Substitutions in a minibinder against a DUF4403 protein

The target is a DUF4403 domain-containing protein from Pseudomonadota.

Target sequence: MLARSLVAAALLAATLAAPAAAQSTVTLDASAGVSPLVEGQINGQPVRLEVELRMFDALALSNAAAERLRVRRLPLAALRVGVEGSDAAIRGRVARPRFHIAGQPARAFAGIFPAPVSARADGVIGPGALPQSIITVVLREEPEGARDIVFALADPDIWEAEAQVGGQTLRVFFTLAREASVFNRPAARLFDSDGQIEAHGDLVEAPIALGLNTLMQPVRTELRVQGLPLAPAFARTNAPLLGATEPDAFVVSAETEAPPPSVTLGRAAFSQCAWLRVDRRARTLTLRCAL

Starting binder sequence: MTEEEKIIKELLKLAKFAKKKMKKLKKMKNKKENLKKIRKELAKFVDKLNLSDELKEDYKALILSKGGEPRGEYTVIIVLENEKGKPVILAIE

Modelled complex:
Amino acid sequence: MLARSLVAAALLAATLAAPAAAQSTVTLDASAGVSPLVEGQINGQPVRLEVELRMFDALALSNAAAERLRVRRLPLAALRVGVEGSDAAIRGRVARPRFHIAGQPARAFAGIFPAPVSARADGVIGPGALPQSIITVVLREEPEGARDIVFALADPDIWEAEAQVGGQTLRVFFTLAREASVFNRPAARLFDSDGQIEAHGDLVEAPIALGLNTLMQPVRTELRVQGLPLAPAFARTNAPLLGATEPDAFVVSAETEAPPPSVTLGRAAFSQCAWLRVDRRARTLTLRCAL
Amino acid sequence: MTEEEKIIKELLKLAKFAKKKMKKLKKMKNKKENLKKIRKELAKFVDKLNLSDELKEDYKALILSKGGEPRGEYTVIIVLENEKGKPVILAIE
């Protein structure tokens, strides 16, 4: 009687221990202090892509890269990219290529632009366009006393988190494209009004997207997010981006609402962190840091 | 007529239909809800076009995409153009 119970328990434990479906993984090397590069294929041709953590779930390619890779543009489909403080939109074409990253198939929209979009790669990829479920970005060797800092992701496809900053709930984003963290205009207005940031010095040019810069206001701050320092920091000061510019053919759906306050963490915020990991199934972004 | 010219001719039907629907949307209340309905109508219209199944899937995905909310540090707007290169916007959010 006891022997049968132990056998049944052993068999039940074995069936309960059945492995979960394996999560696909990719590890990206950012240990040189720049955005990581990833290798892939489009239409059987090798492609090198710069991973920009702040980009949404898409690709950006130059015309030259799209020609070499035989990426077919969608006829009559186009895109416009606006940058605050500019009255001219950057124009591109749209494609929807199939591709592979680390041997795993994916499909995403691609913007195709007349000029190079990266100085180091054939294109740029947003992390939401990576096919893997777990994405690890290696920054440096693990420091002594490192602990996990966990962000709940509101949107794992664009790596949007939500966290407390200065007594306020902010949207939190991540980039390796620049040193400084950046407050958007609503966040800057909010924290300036209560003295938690203070403008400091002249406007500076800072990178924003697709090889472009914009002017940003350096600010002093003691603000932190989950112990990560936000200094050095900039604030966005530019007017809102262009709205409808084609009266008969153009509708902008977001014209009635200001964006919620946000901060994009730059490289300096991660200076004591070994790695950053997103788990899409768990909807978490984890930083391994000694703060 | 080349294969690409045939595809463009079919897509101009979509552009014309989309323009008509966007003019109606401008006059409607509840623009967000009615935009969702119009996007579904446009996706059904794509299925009627003389296009490959792959192209139908691509244009339906484009039409039904959420579009560019200003969540980033820049704004992206996706448009459909007519034969003169003028946008006929699908009201992408």

All structures and outcomes here are computed rather than measured, so real binding may differ.

Would Leu55Lys, in the binder's third helix, count as an affinity-maturing substitution? No, predicted affinity stays flat. Leucine only grazes target Arg72 and Leu74, and lysine still brushes Leu74, so there seems to be little to lose. The starting design remains the parent, the best design so far.

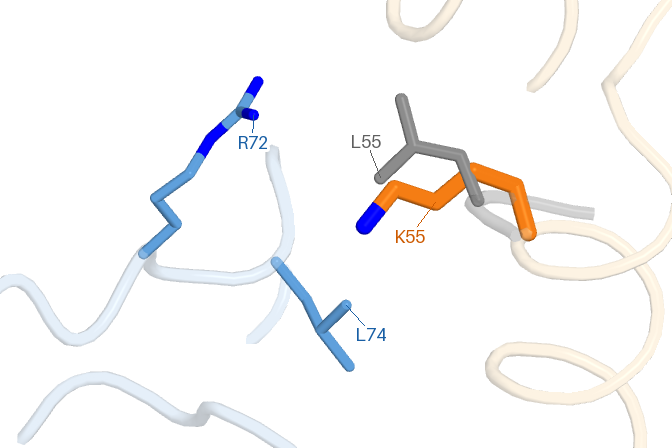
Leu55Lys beside target Arg72 and Leu74, with the old side chain gray, the new one orange and target residues blue. Each close-up shows one of several predicted models, with close polar atoms joined by dashes; the text goes by what most predictions agree on, which may be fewer bonds.

Could Ile89Lys, in the second strand, cost the binder some of its grip? No, the modelled grip stays as before, and the parent stands. Isoleucine rests against target Phe250, whereas lysine finds no lasting partner. That hydrophobic contact appears dispensable.

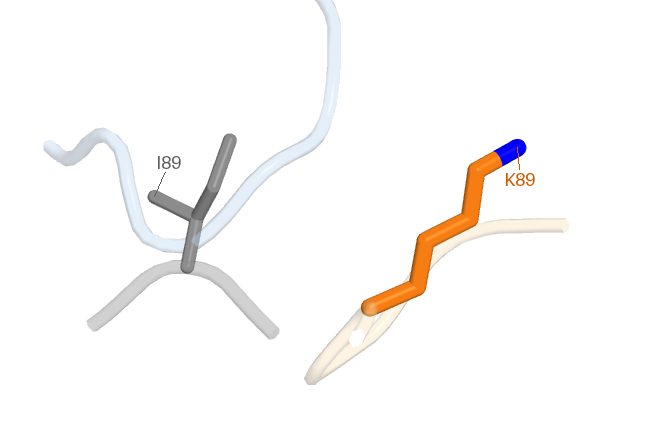
Ile89Lys, with the old binder laid onto the new pose and no target residue near enough to draw.

Is Ile7Val/Glu73Asp a stronger binder than the parent, or a weaker one? Neither; it is predicted to bind equivalently and is set aside. In the first helix, the smaller valine largely withdraws from target Pro75. In the loop before the first strand, aspartate gives up packing against target Arg54 but keeps the salt bridge to Arg178 and adds one to Arg236. Either acid seems to suit this arginine cluster.

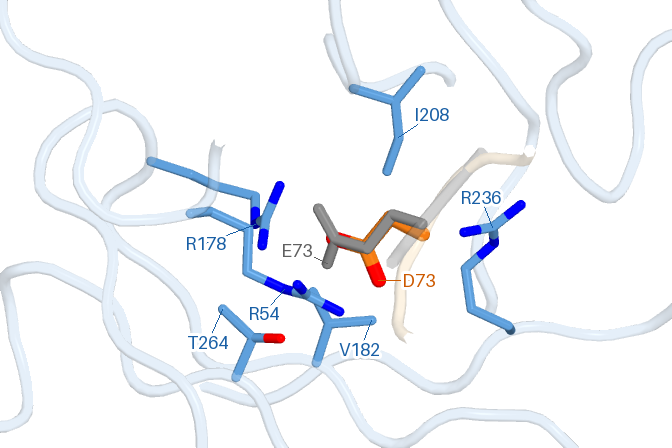
Glu73Asp among target Arg54, Arg178, Ile208 and Arg236.

May I ask whether Ile89Ala is bad news for binding? It is neither good nor bad in the prediction, so the parent stays. Alanine scarcely reaches target Phe250, which isoleucine leans on. Like the lysine mutant, this suggests that the binder does not need a large hydrophobic side chain here.

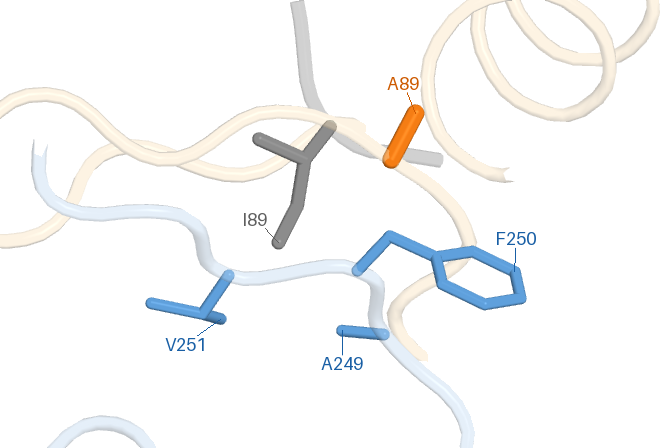
Ile89Ala beside target Ala249, Phe250 and Val251.

Would Glu54Gln, in the third helix, mature the binder's affinity? No, computed affinity stays level, and the mutant is dropped. Neutral glutamine loses the salt bridge to target Arg107 and only skims it. Binder Asp58 also pairs with that arginine in the parent, which may make the glutamate redundant.

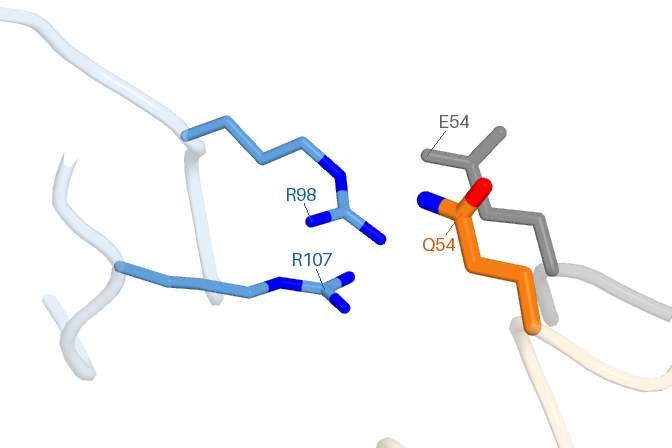
Glu54Gln near target Arg98 and Arg107.

Could Glu93Asn, at the binder's C-terminus, loosen its grip? No, the predicted grip tightens, and this mutant becomes the parent. Glutamate makes only glancing contact with target Ser253, and asparagine has no steady contact at all, so the contacts do not explain the gain.

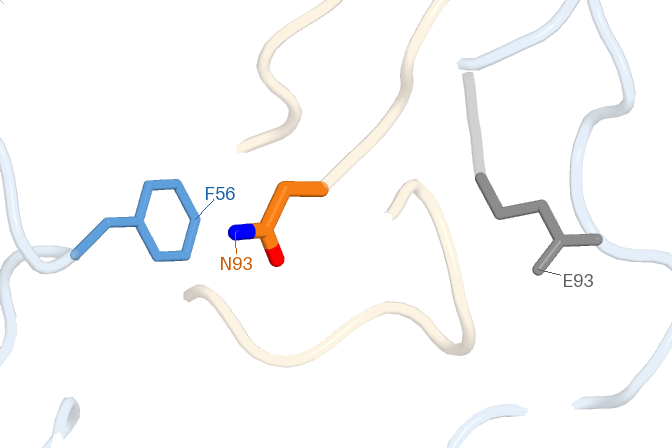
Glu93Asn with target Phe56, the old binder laid onto the new pose.

Which better describes Lys32Arg, in the second helix: stronger than the parent, or weaker? Neither; predicted binding is equivalent, and lysine stays. Where lysine just reaches target Glu255, arginine lies against it and forms salt bridges with both Glu255 and Glu257. The cost of taking these charges out of water may cancel their attraction.

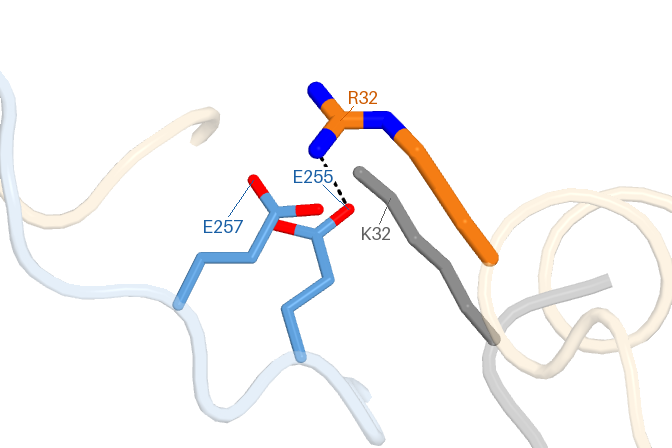
Lys32Arg with target Glu255 and Glu257.

Is Ile7Leu/Tyr59Ile bad news for binding? Yes, predicted binding is far worse, and the pair is rejected. Leucine preserves the binder's contact with target Pro75. In the third helix, however, Tyr59 lies against target Leu74 and hydrogen bonds to the backbone of Pro75, while isoleucine, shorter and without a hydroxyl, does neither. Binder Leu12 and Tyr74 also lose target Leu76 and Phe56, respectively, although other contacts form. Removing Tyr59 is the likelier cause, but neither substitution is tested alone.

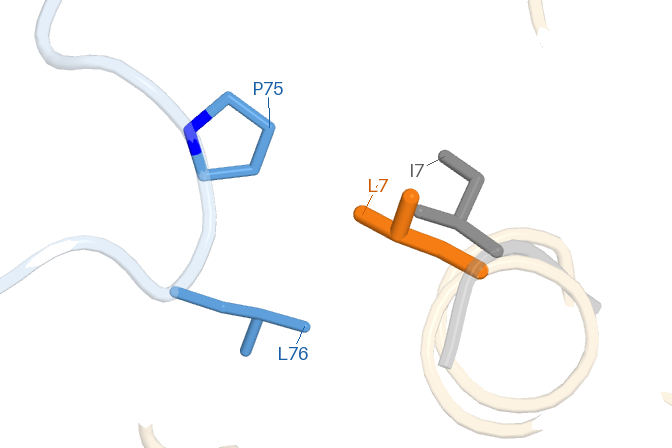
Ile7Leu beside target Pro75 and Leu76, the old binder laid onto the new pose.

Would Gly72Glu/Tyr74Leu be an affinity-maturing change? No, modelled affinity holds steady, and the parent is kept. In the loop, glycine hardly meets target Arg54, whereas glutamate forms a salt bridge with it and hydrogen bonds to Ser262. The backbone hydrogen bond to target Arg236 shifts from binder Glu73 to Glu72. In the first strand, leucine retains tyrosine's contacts with target Val81 and Ala209 but loses Phe56. Gains and losses may offset each other.

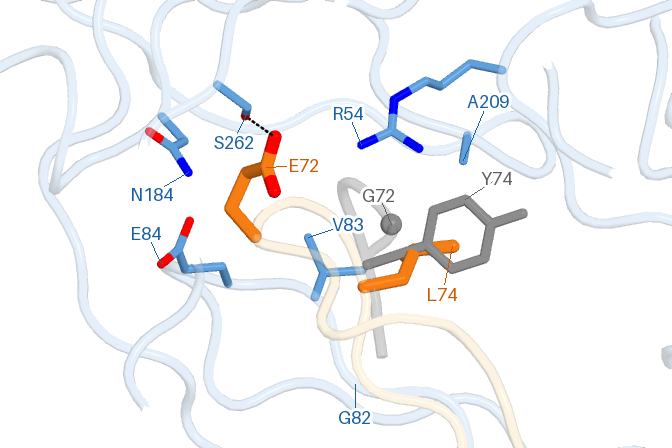
Gly72Glu/Tyr74Leu near target Arg54, Val83, Asn184, Ala209 and Ser262.

Could Glu57Tyr, in the third helix, cost the binder some grip? Yes, the predicted grip loosens, so glutamate is retained. Tyrosine settles against target Arg96, which glutamate only brushes, and binder Glu81 gains a salt bridge to target Arg91. Added contacts do not explain a loss, but perhaps a negative charge is useful near target Arg96 and Arg107 even without direct pairing.

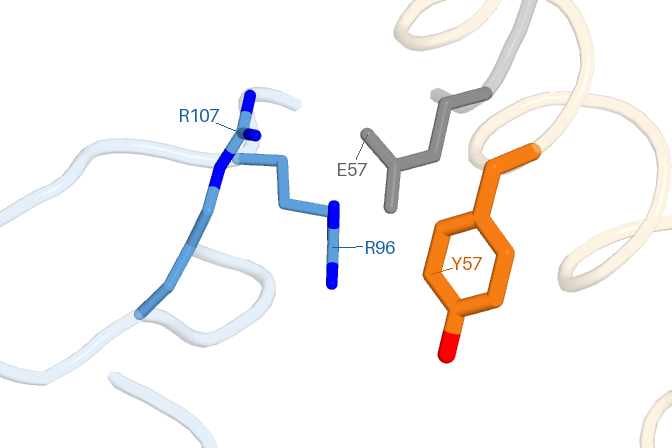
Glu57Tyr beside target Arg96 and Arg107.

Does Ile92Arg, in the C-terminal tail, make a stronger binder or a weaker one? Neither; it is expected to match the parent and is not kept. A faint contact with target Val252 gives way to a backbone hydrogen bond with Ser253. Binder Arg39 picks up target Val252, while binder Pro87 leaves target Ala249. Contacts here seem to rearrange without net benefit.

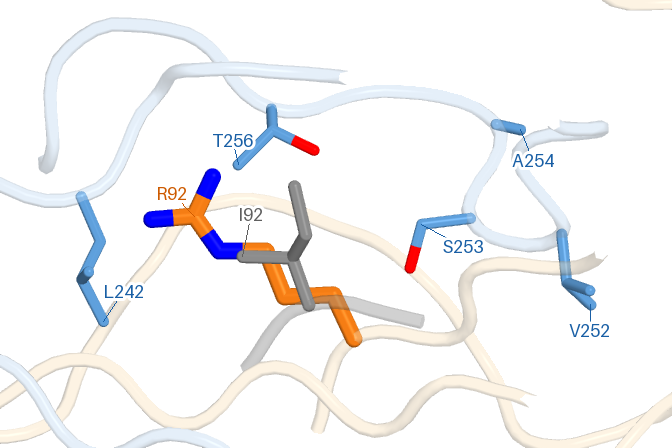
Ile92Arg near target Val252, Ser253 and Ala254.

Might Glu73Asp/Val79Tyr be bad news for binding? It is predicted to be neither good nor bad, and the parent stands. Aspartate forms salt bridges with target Arg54 and Arg178, again fitting the basic patch. In the first strand, tyrosine keeps valine's backbone pairing and packing with target Ala78, reaches Leu79 and hydrogen bonds to Arg91. The extra contacts bring no evident advantage in this combination.

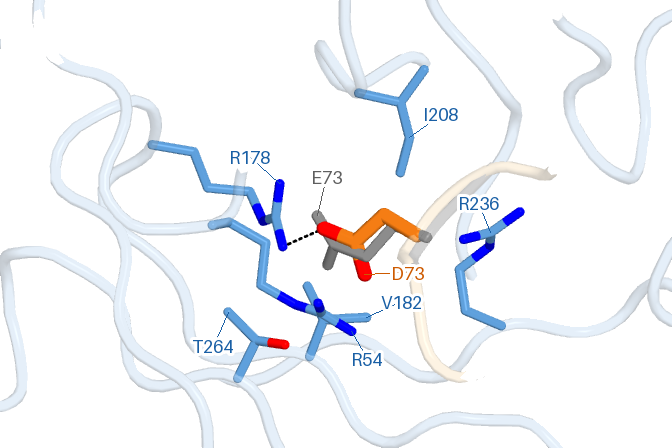
Glu73Asp with target Arg54, Arg178, Val182, Ile208 and Arg236.

Would Leu90Lys, just past the second strand, mature affinity? No, computed affinity is about the same, so leucine stays. Leucine sits against target Val251 and Val252, while lysine holds only Val251, plausibly through its hydrocarbon stem. Binder Tyr74 and Val76 also slip off target Phe56, but new contacts, including binder Leu11 with target Leu76, may compensate.

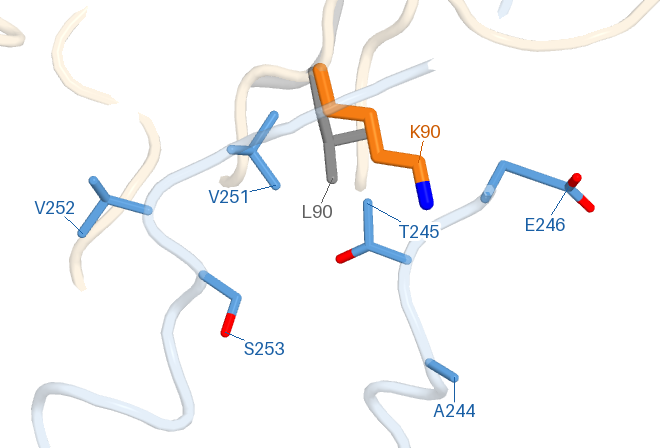
Leu90Lys near target Glu246, Val251 and Val252.

Could Leu62Phe/Tyr74Arg weaken the binder's hold? Yes, the modelled hold weakens, and the pair is discarded. In the third helix, phenylalanine keeps leucine's contact with target Phe109 and adds Ala77 and Val94. At binder position 74, tyrosine nestles among target Phe56, Val81 and Ala209, whereas arginine merely skirts the area. A charge probably suits this hydrophobic patch poorly, given that leucine is tolerated in an earlier pair, although crowding by the phenylalanine cannot be excluded.

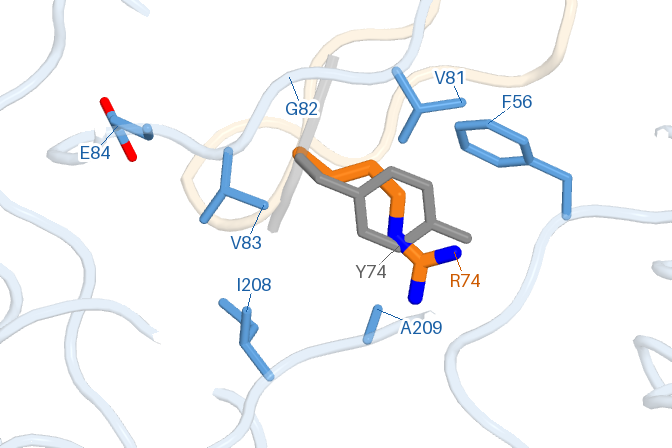
Tyr74Arg among target Phe56, Val81, Val83, Ile208 and Ala209.

Is Ile78Pro/Val79Tyr, in the first strand, a stronger binder than the parent, or a weaker one? It is predicted to be far stronger, and both substitutions are kept. Proline, like isoleucine, only grazes target Ala78 and Leu79. Tyrosine preserves the backbone pairing with target Ala78 and extends valine's packing to Leu79 and Arg80. Elsewhere, binder Arg71 gains a salt bridge to target Asp57, while binder Glu73 loses its backbone bond to target Arg236.

Because Val79Tyr brings no predicted gain alongside Glu73Asp, the proline may matter, perhaps by restraining the backbone in a shape that seats the tyrosine well. Neither substitution is tested alone, however, so the credit belongs to the pair.

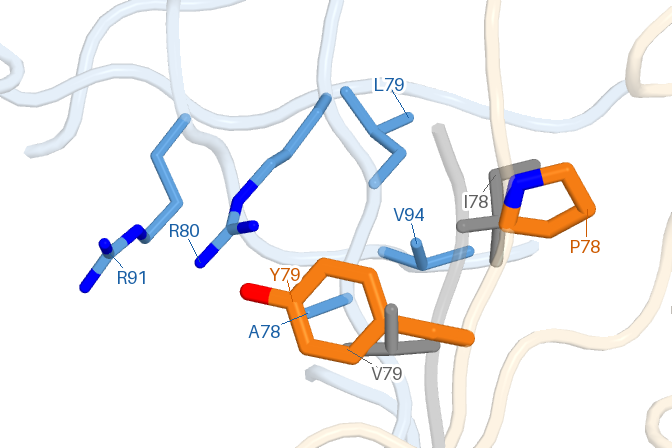
Ile78Pro/Val79Tyr beside target Ala78, Leu79, Arg80, Arg91 and Val94.

The best design overall carries Ile78Pro/Val79Tyr/Glu93Asn and is predicted to bind far better than the start, with a confidently modelled interface.

Final binder sequence: MTEEEKIIKELLKLAKFAKKKMKKLKKMKNKKENLKKIRKELAKFVDKLNLSDELKEDYKALILSKGGEPRGEYTVIPYLENEKGKPVILAIN

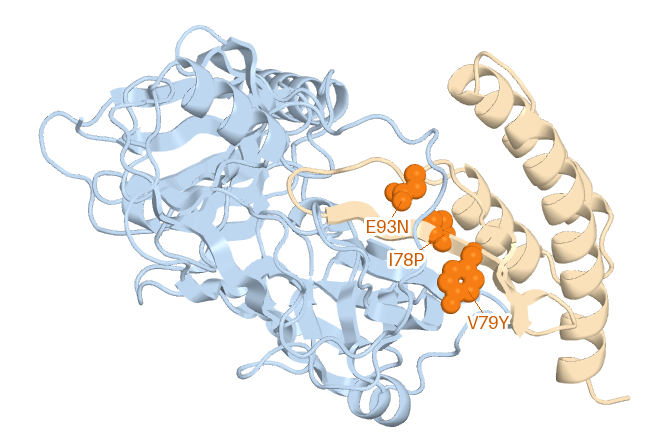
The final complex, with the target pale blue, the binder pale orange and the Ile78Pro/Val79Tyr/Glu93Asn side chains as orange spheres.

What, then, does this target want from a binder? The predictions favor a strand whose positions 75, 77, 79 and 81 pair backbone to backbone with target Gly82, Arg80, Ala78 and Leu76, and which carries Pro78 and Tyr79 together. Nearby, they favor an aromatic or hydrophobic side chain at binder position 74, facing target Val81 and Ala209, and accept either acid at 73 for the target's arginines.

On the helices, the favored design sets hydrophobic Ile8, Leu11 and Leu12 against target Pro75 and Leu76, Tyr59 against target Leu74 and Pro75, and Leu62 against target Phe109. Binder Asp58 pairs with target Arg96 and Arg107. At the binder's C-terminus, asparagine is preferred to glutamate.

The predictions argue against tyrosine at binder position 57 and, less certainly because the evidence comes from double mutants, against isoleucine at 59 and arginine at 74. They are indifferent to the substitutions tried at 32, 54, 55, 89, 90 and 92, where making or breaking a contact leaves computed binding much the same.